The target is a bacterial pyridoxamine 5'-phosphate oxidase N-terminal domain-containing protein: MDDELPHWTHGTVCILATGGEGPHAIPVSTAVRTSETRIVLALGARRGSLRRLREDPRVALTVLAAGDVAFTAHGTAQVVADPLPGLDGVVGVEINVERVSSHKRPTFSIADGVAWGWADDEARERDAAVRSALLTL

The starting nanobody, numbered sequentially along its chain, is: QVQLVESGGGLVQPGGRLRLSCAASGFTSSIYASQWYRQSPGTERELVAAITISGRYSDYGDSVKGRFTISRDNAKTTVYLEMNSLKPEDTATYYCSALTETGQYWGRGTQVTVSS

Predicted starting complex, target first:
Amino acid sequence: MDDELPHWTHGTVCILATGGEGPHAIPVSTAVRTSETRIVLALGARRGSLRRLREDPRVALTVLAAGDVAFTAHGTAQVVADPLPGLDGVVGVEINVERVSSHKRPTFSIADGVAWGWADDEARERDAAVRSALLTL
Amino acid sequence: QVQLVESGGGLVQPGGRLRLSCAASGFTSSIYASQWYRQSPGTERELVAAITISGRYSDYGDSVKGRFTISRDNAKTTVYLEMNSLKPEDTATYYCSALTETGQYWGRGTQVTVSS
Repeated sequence: MDDELPHWTHGTVCILATGGEGPHAIPVSTAVRTSETRIVLALGARRGSLRRLREDPRVALTVLAAGDVAFTAHGTAQVVADPLPGLDGVVGVEINVERVSSHKRPTFSIADGVAWGWADDEARERDAAVRSALLTL
Repeated sequence: QVQLVESGGGLVQPGGRLRLSCAASGFTSSIYASQWYRQSPGTERELVAAITISGRYSDYGDSVKGRFTISRDNAKTTVYLEMNSLKPEDTATYYCSALTETGQYWGRGTQVTVSS
């Protein structure tokens, strides 16, 4: 059953899956829901995931987060900013969500996503700048 | 105990100006960025403007660039949104948001209505 795209908080660690030469997956923390069918995220310009999605745009994003959020969004990805404004070496990627697969089951609930934090204030400010730039796309 | 309190909203004619304020109190974690969002009935919230605590990074939604300015009081925990050349399409509830290491926090919003 295809559900509507759930909401999650910024900074949630998600898993971005790409194909191309074979299965490839990385954690990402910048994925932002901008509509029921649109996710934007940032990737470093040299990430293998970026090369892979340019070759084969089919991607999946799995989200596990607080509030019993458990799903995978399937869709196609494209580069929409290279670089993100004011952020050298960072590329903005848009996922056009085509299908959402719920992973919720009555036998468990997701209490939290991955706990993590930035090392210092400069990193926190850079992350905030990445988020703001993504939200202008 | 954490609070973000917006003020400065109201009714104004097209072409007018308003200044919104957002006062932060009760935060135990440092705020590293502040944002203004807006929402009209039947729409999703959209980012209007954002600024980092240092002022090094700022950004604006396309529809407000050149008309709105976000700023911060150097000595206080207050963030401002100067709104110039207001249009009827700027009518919305405006929300202040703060980013901290413990999460994103929201105010209750202030109504801005642009109508003749």

All structures here are predicted, and effects on binding are computed from them rather than measured.

Do Ala33 to Lys in CDR1 and Asp59 to Pro in CDR2 make this nanobody a better binder? The starting design has no reliable pose, so neither old residue has known contacts. The prediction is no, a worse one. The variant cannot be placed reliably either, leaving the cause open.

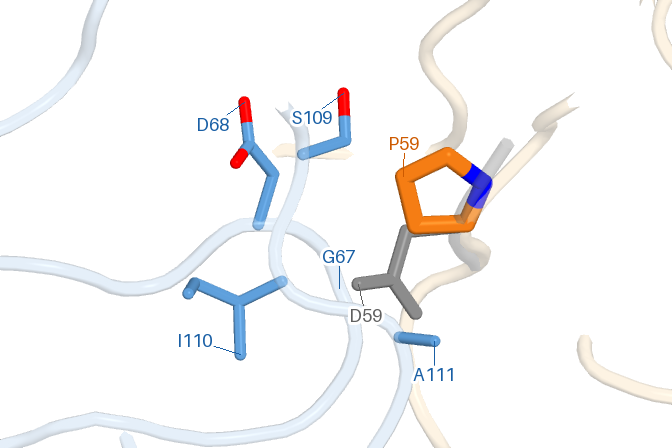
Asp59 to Pro near the target's Ser109, Ile110 and Ala111, with the old binder laid onto the new pose (old side chain gray, new one orange, target blue). Here and below, any dashes link polar atoms that lie close in one sampled model; only those that persist from model to model count as bonds in the text.

Does Gln35 to His, at a CDR1 position with no established contacts, weaken or strengthen binding? It weakens predicted binding. The pose remains uncertain and offers no explanation.

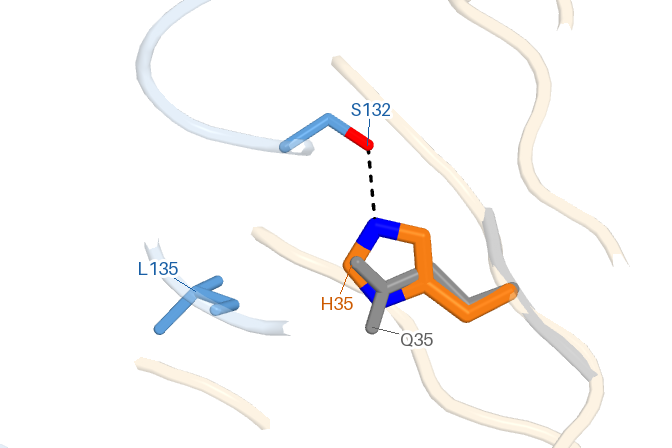
Gln35 to His near the target's Ser132 and Leu135, with the old binder laid onto the new pose.

Would Ala33 to Tyr and Tyr57 to Met, in CDR1 and CDR2, be worth keeping? Neither old residue has a known partner. No, predicted binding declines, and there is still no dependable pose to interpret.

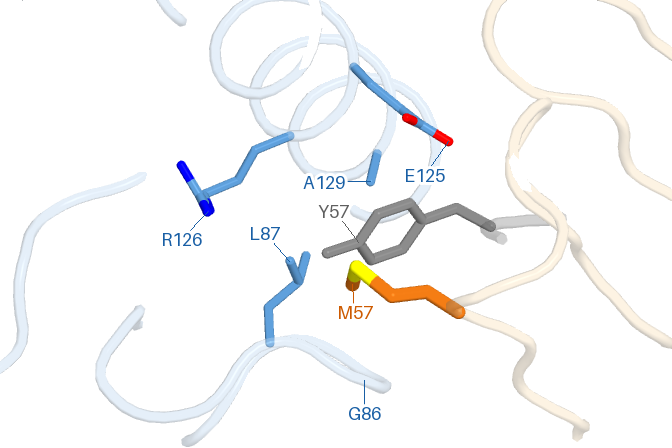
Tyr57 to Met near the target's Glu125, Arg126 and Ala129.

Is Tyr57 to Ile, made alone at that unplaced position, an upgrade? No, it is a predicted downgrade. Both replacements tried here remove an aromatic ring, but without a pose its role is unclear.

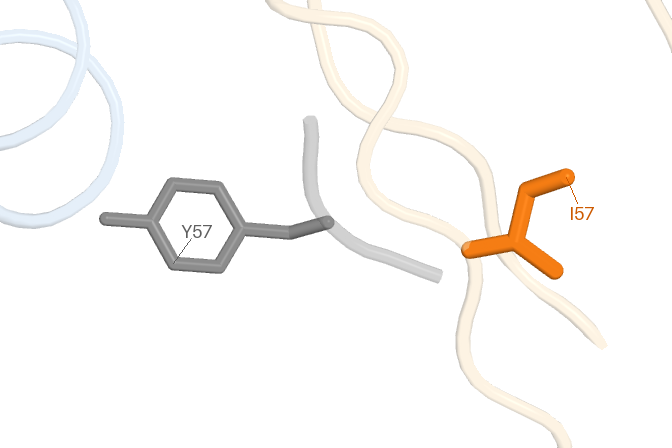
Tyr57 to Ile, with the old binder laid onto the new pose and no target residue close enough to draw.

How does Arg56 to Lys, at another CDR2 position without known contacts, change affinity? It is predicted to raise it, and this variant becomes the working design. A credible pose appears, with Lys56 grazing the target's Glu122. Lysine suits an acidic neighbor, but arginine is positive too, so this faint contact does not explain the gain.

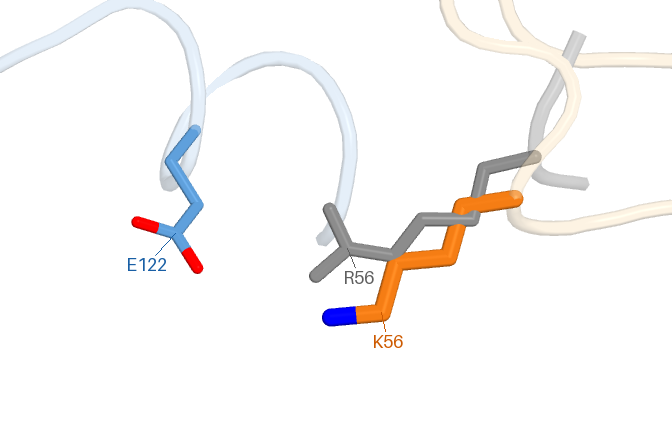
Arg56 to Lys beside the target's Glu122.

Do Ile53 to Tyr and Asp59 to Arg, both in CDR2, make a better binder? Ile53 rests against the target's Glu125, while Asp59 only brushes its Pro85, Ser132, Ala133 and Thr136. Yes, a far better one in the prediction, and both enter the working design.

Tyr53 hardly touches Glu125, but Arg59 lies against Pro85 and hydrogen bonds to Thr136. The pose shifts, trading some packing for hydrogen bonds from the binder's Tyr32 to the target's His10 and from its Gln35 to the backbone of the target's Ser132. Arginine's reach may help, though the two replacements share the credit.

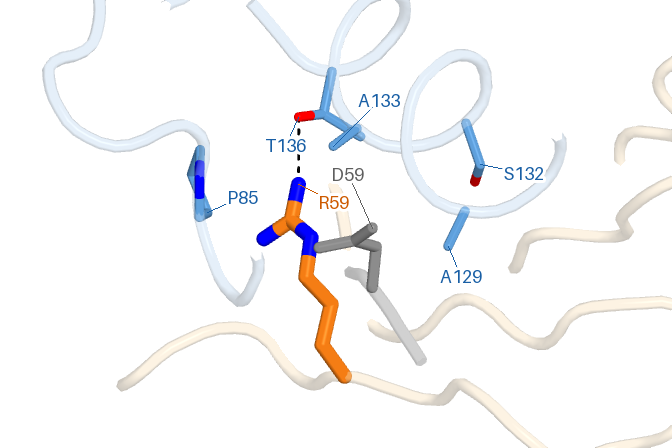
Asp59 to Arg near the target's Pro85, Ala133 and Thr136.

Do Arg59 to Asp and Thr100 to Asp weaken or strengthen binding? Arg59 holds the target's Pro85 and Thr136, and the backbone of Thr100, in CDR3, hydrogen bonds to the target's His10. They weaken predicted binding. Asp59 only skims the surface, Asp100 has no stable contact, and the pose shifts, undoing the new bonds from the binder's Tyr32 and Gln35. Aspartate may be too short at 59, although either replacement could be responsible.

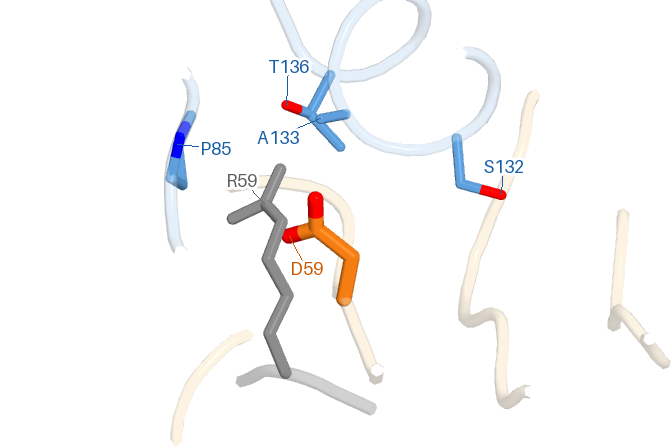
Arg59 to Asp near the target's Pro85 and Thr136.

Would Thr52 to Tyr be worth keeping? This CDR2 threonine hydrogen bonds to the target's Glu125 and sits against its Ala128 and Ala129. No, predicted binding falls sharply, and the pose becomes unreliable. Two alanines let a small residue approach the helix closely, probably leaving no room for a ring.

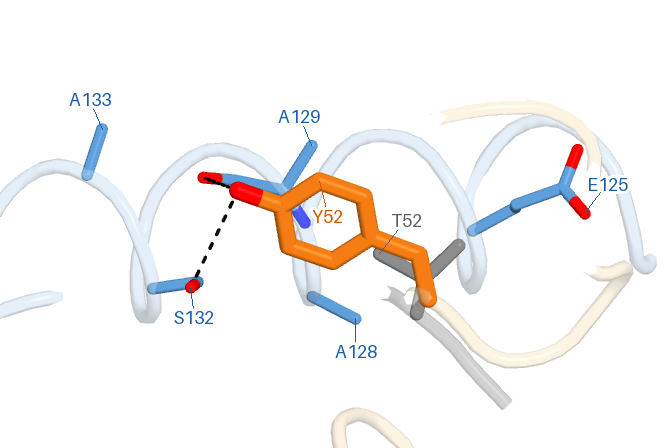
Thr52 to Tyr near the target's Glu125, Ala128 and Ala129.

Are Gln35 to Met and Thr100 to Ser an upgrade? Gln35 hydrogen bonds to both the side chain and backbone of the target's Ser132, and Thr100's backbone bonds to the target's His10. No, they are a large predicted downgrade, with no trustworthy pose. Methionine cannot reproduce the amide's hydrogen bonds, a plausible cause, but Ser100 may contribute.

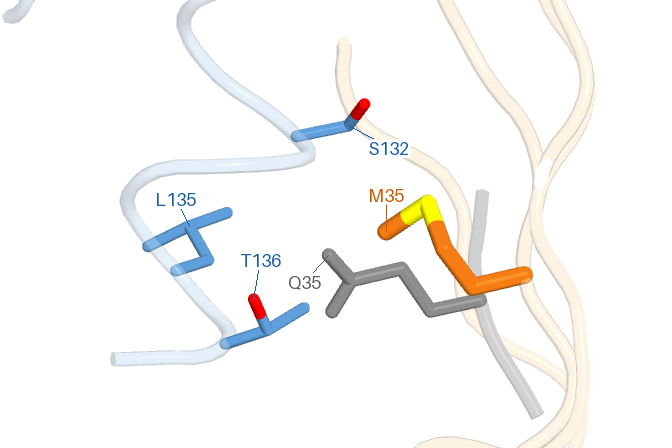
Gln35 to Met near the target's Ser132, Leu135 and Thr136.

How do Tyr57 to Arg and Leu99 to Gln change affinity? Tyr57 lies across the target's Glu125, Arg126 and Ala129, while Leu99, in CDR3, covers its Ser132 and Leu135. Predicted affinity drops steeply, and no firm pose remains. Arg57 could be repelled by Arg126, and polar Gln99 would be a poorer partner for Leu135.

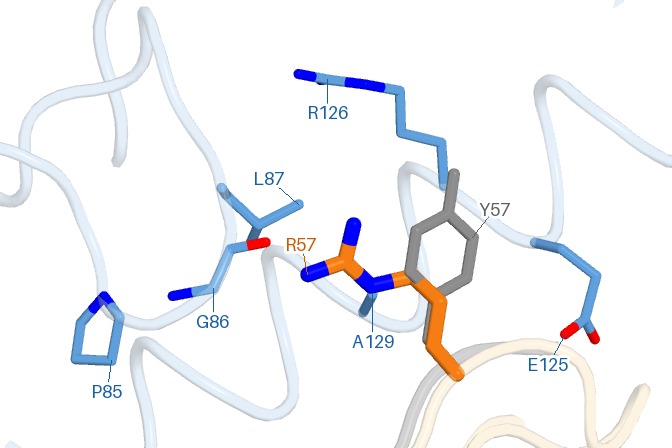
Tyr57 to Arg near the target's Glu125, Arg126 and Ala129, with the variant laid onto the earlier pose.

Do Lys56 to Glu and Gly103 to Arg make a better binder? In the working design, Lys56 forms a salt bridge with the target's Glu122, and Gly103, in CDR3, grazes the target's His10. No, the model gives a far worse one, without a dependable pose. Reversing the charge likely turns attraction into repulsion, though a bulky Arg103 could also interfere.

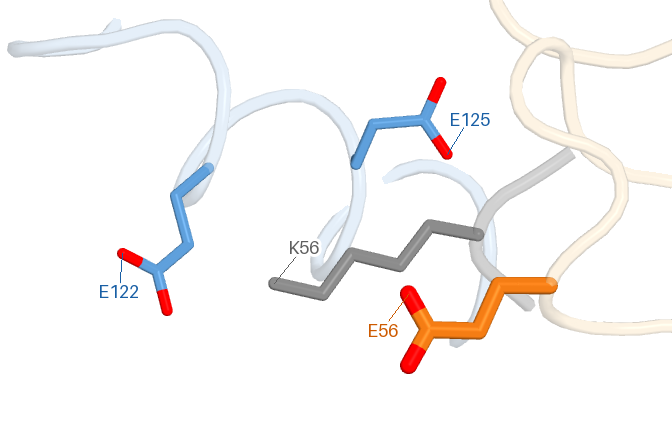
Lys56 to Glu near the target's Glu122 and Glu125.

Do Thr52 to His and Tyr53 to Ile weaken or strengthen binding? Thr52 fits against the target's Glu125, Ala128 and Ala129, and Tyr53 just reaches Glu125. They greatly weaken predicted binding, and the pose is lost. Ile53 was compatible with a pose earlier, so suspicion falls on another ring crowding position 52, though this pair does not isolate it.

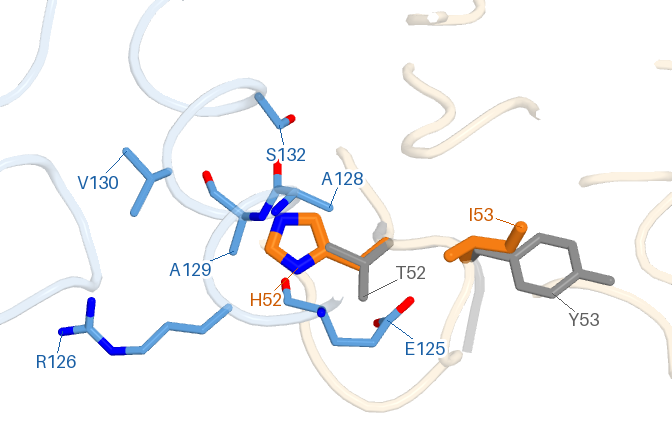
Thr52 to His and Tyr53 to Ile near the target's Glu125, Ala128 and Ala129, with the variant laid onto the earlier pose.

Would Ala50 to Tyr and Lys56 to His, both in CDR2, be worth keeping? Ala50 lightly touches the target's Ser132, and Lys56 pairs with the target's Glu122. No, computed binding declines steeply, and placement becomes uncertain. Tyrosine may not fit so near the helix, and a shorter, mostly neutral histidine is unlikely to preserve the salt bridge.

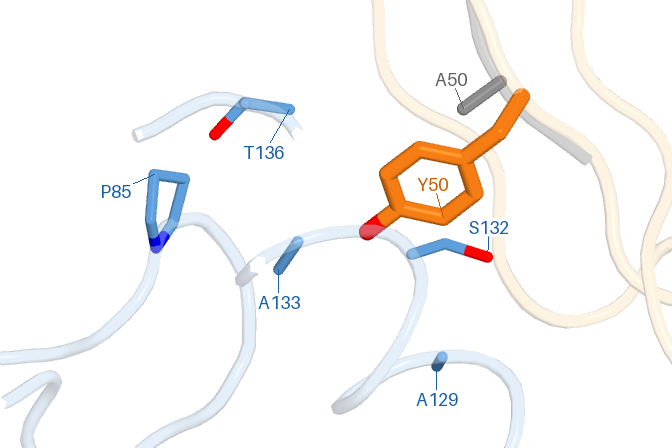
Ala50 to Tyr near the target's Ala129, Ser132 and Ala133.

Are Lys56 to Ser and Arg59 to Asp an upgrade? The old residues reach the target's Glu122 and its Pro85 and Thr136, respectively. No, they are a major predicted downgrade, lacking a credible pose. Earlier designs with Asp59 and Lys56 kept a pose, which suggests that losing the lysine adds to the damage.

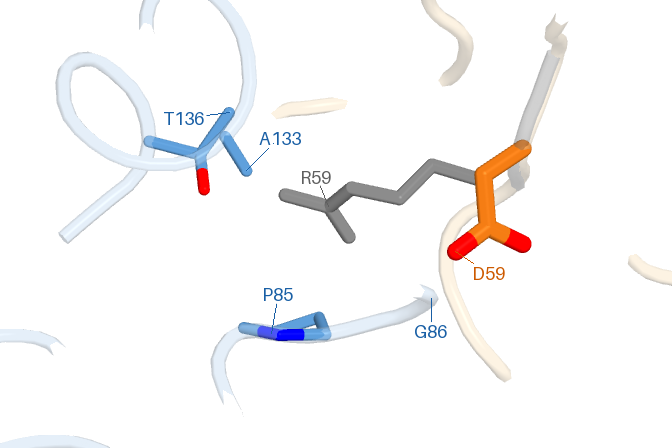
Arg59 to Asp near the target's Pro85 and Thr136, with the variant laid onto the earlier pose.

How do Thr102 to Ser and Gly103 to Gln change affinity? These CDR3 residues skim the target's Thr9 and His10, respectively. They lower predicted affinity greatly. Both new residues make only faint contacts. The binder's Leu99 and Thr100 pick up the target's Arg131, but its Tyr32 loses the target's His10, Ala128 and Arg131. The loop may need glycine's flexibility, though the serine's effect cannot be separated.

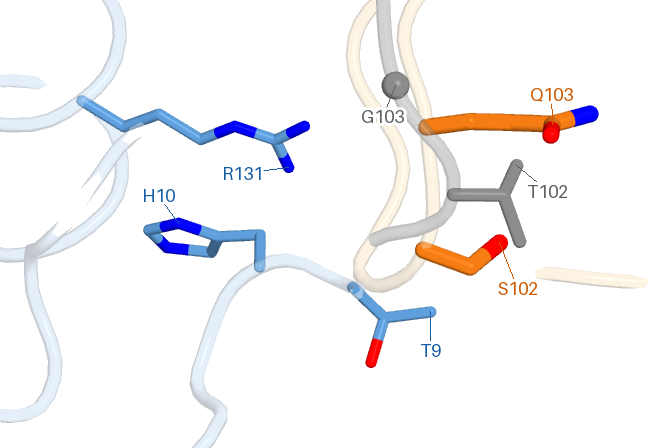
Thr102 to Ser and Gly103 to Gln near the target's Thr9, His10 and Arg131.

Do Ser54 to Leu and Glu101 to Ser make a better binder? Ser54, in CDR2, hydrogen bonds to the target's Glu125 through both side chain and backbone. Glu101, in CDR3, shares a backbone hydrogen bond with the target's His10. Yes, a far better one is predicted, and both join the working design.

Leu54 gives up the side-chain bond, keeps the backbone one, and packs against the target's Asp121 and Glu125. The backbones of the binder's Tyr53 and Gly55 now bond to Glu125 too, while its Lys56 reaches Asp121. Ser101 retains the His10 bond. Leucine may seat the loop more snugly around Glu125, but removing a negative charge at 101 could also help.

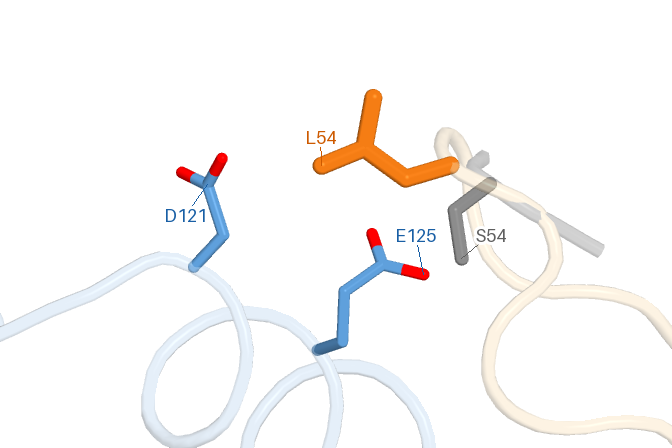
Ser54 to Leu beside the target's Asp121 and Glu125.

This variant is the best overall, with a confident modelled interface and far better predicted binding than the start. It carries Tyr53, Leu54, Lys56, Arg59 and Ser101: QVQLVESGGGLVQPGGRLRLSCAASGFTSSIYASQWYRQSPGTERELVAAITYLGKYSRYGDSVKGRFTISRDNAKTTVYLEMNSLKPEDTATYYCSALTSTGQYWGRGTQVTVSS

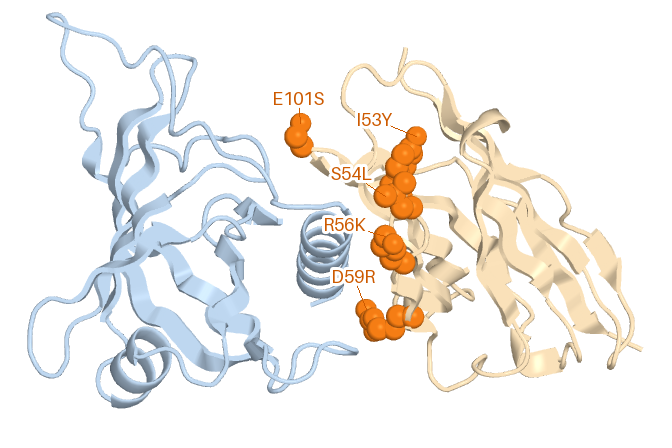
The final complex, with the target pale blue, the binder pale orange and side chains that differ from the start as orange spheres.

The predictions favor a binder that follows the target's helical surface from Asp121 to Thr136 while holding its His10 loop. The target's Glu125 is the focus, accepting hydrogen bonds from the binder's small Thr52 and the backbone of residues 53 to 56. Around it, the models favor leucine at 54 for packing, lysine at 56 beside the acidic patch, and tyrosine at 57 to cover the helix and bond to the target's Glu122.

Further along, the binder's Gln35 supplies an amide for Ser132, its Leu99 a hydrophobic partner for Leu135, and its framework Leu47 packing for Thr136. Its long Arg59 reaches Pro85. The target's His10 takes hydrogen bonds from the binder's Tyr32 and the backbone at 100 and 101.

The clearest thing to avoid is a ring at binder position 52. With less certainty, since the replacements came in pairs, the predictions also discourage bulk at 50 or 103, aspartate at 59, and giving up Gln35, Lys56, Leu99 or Thr100.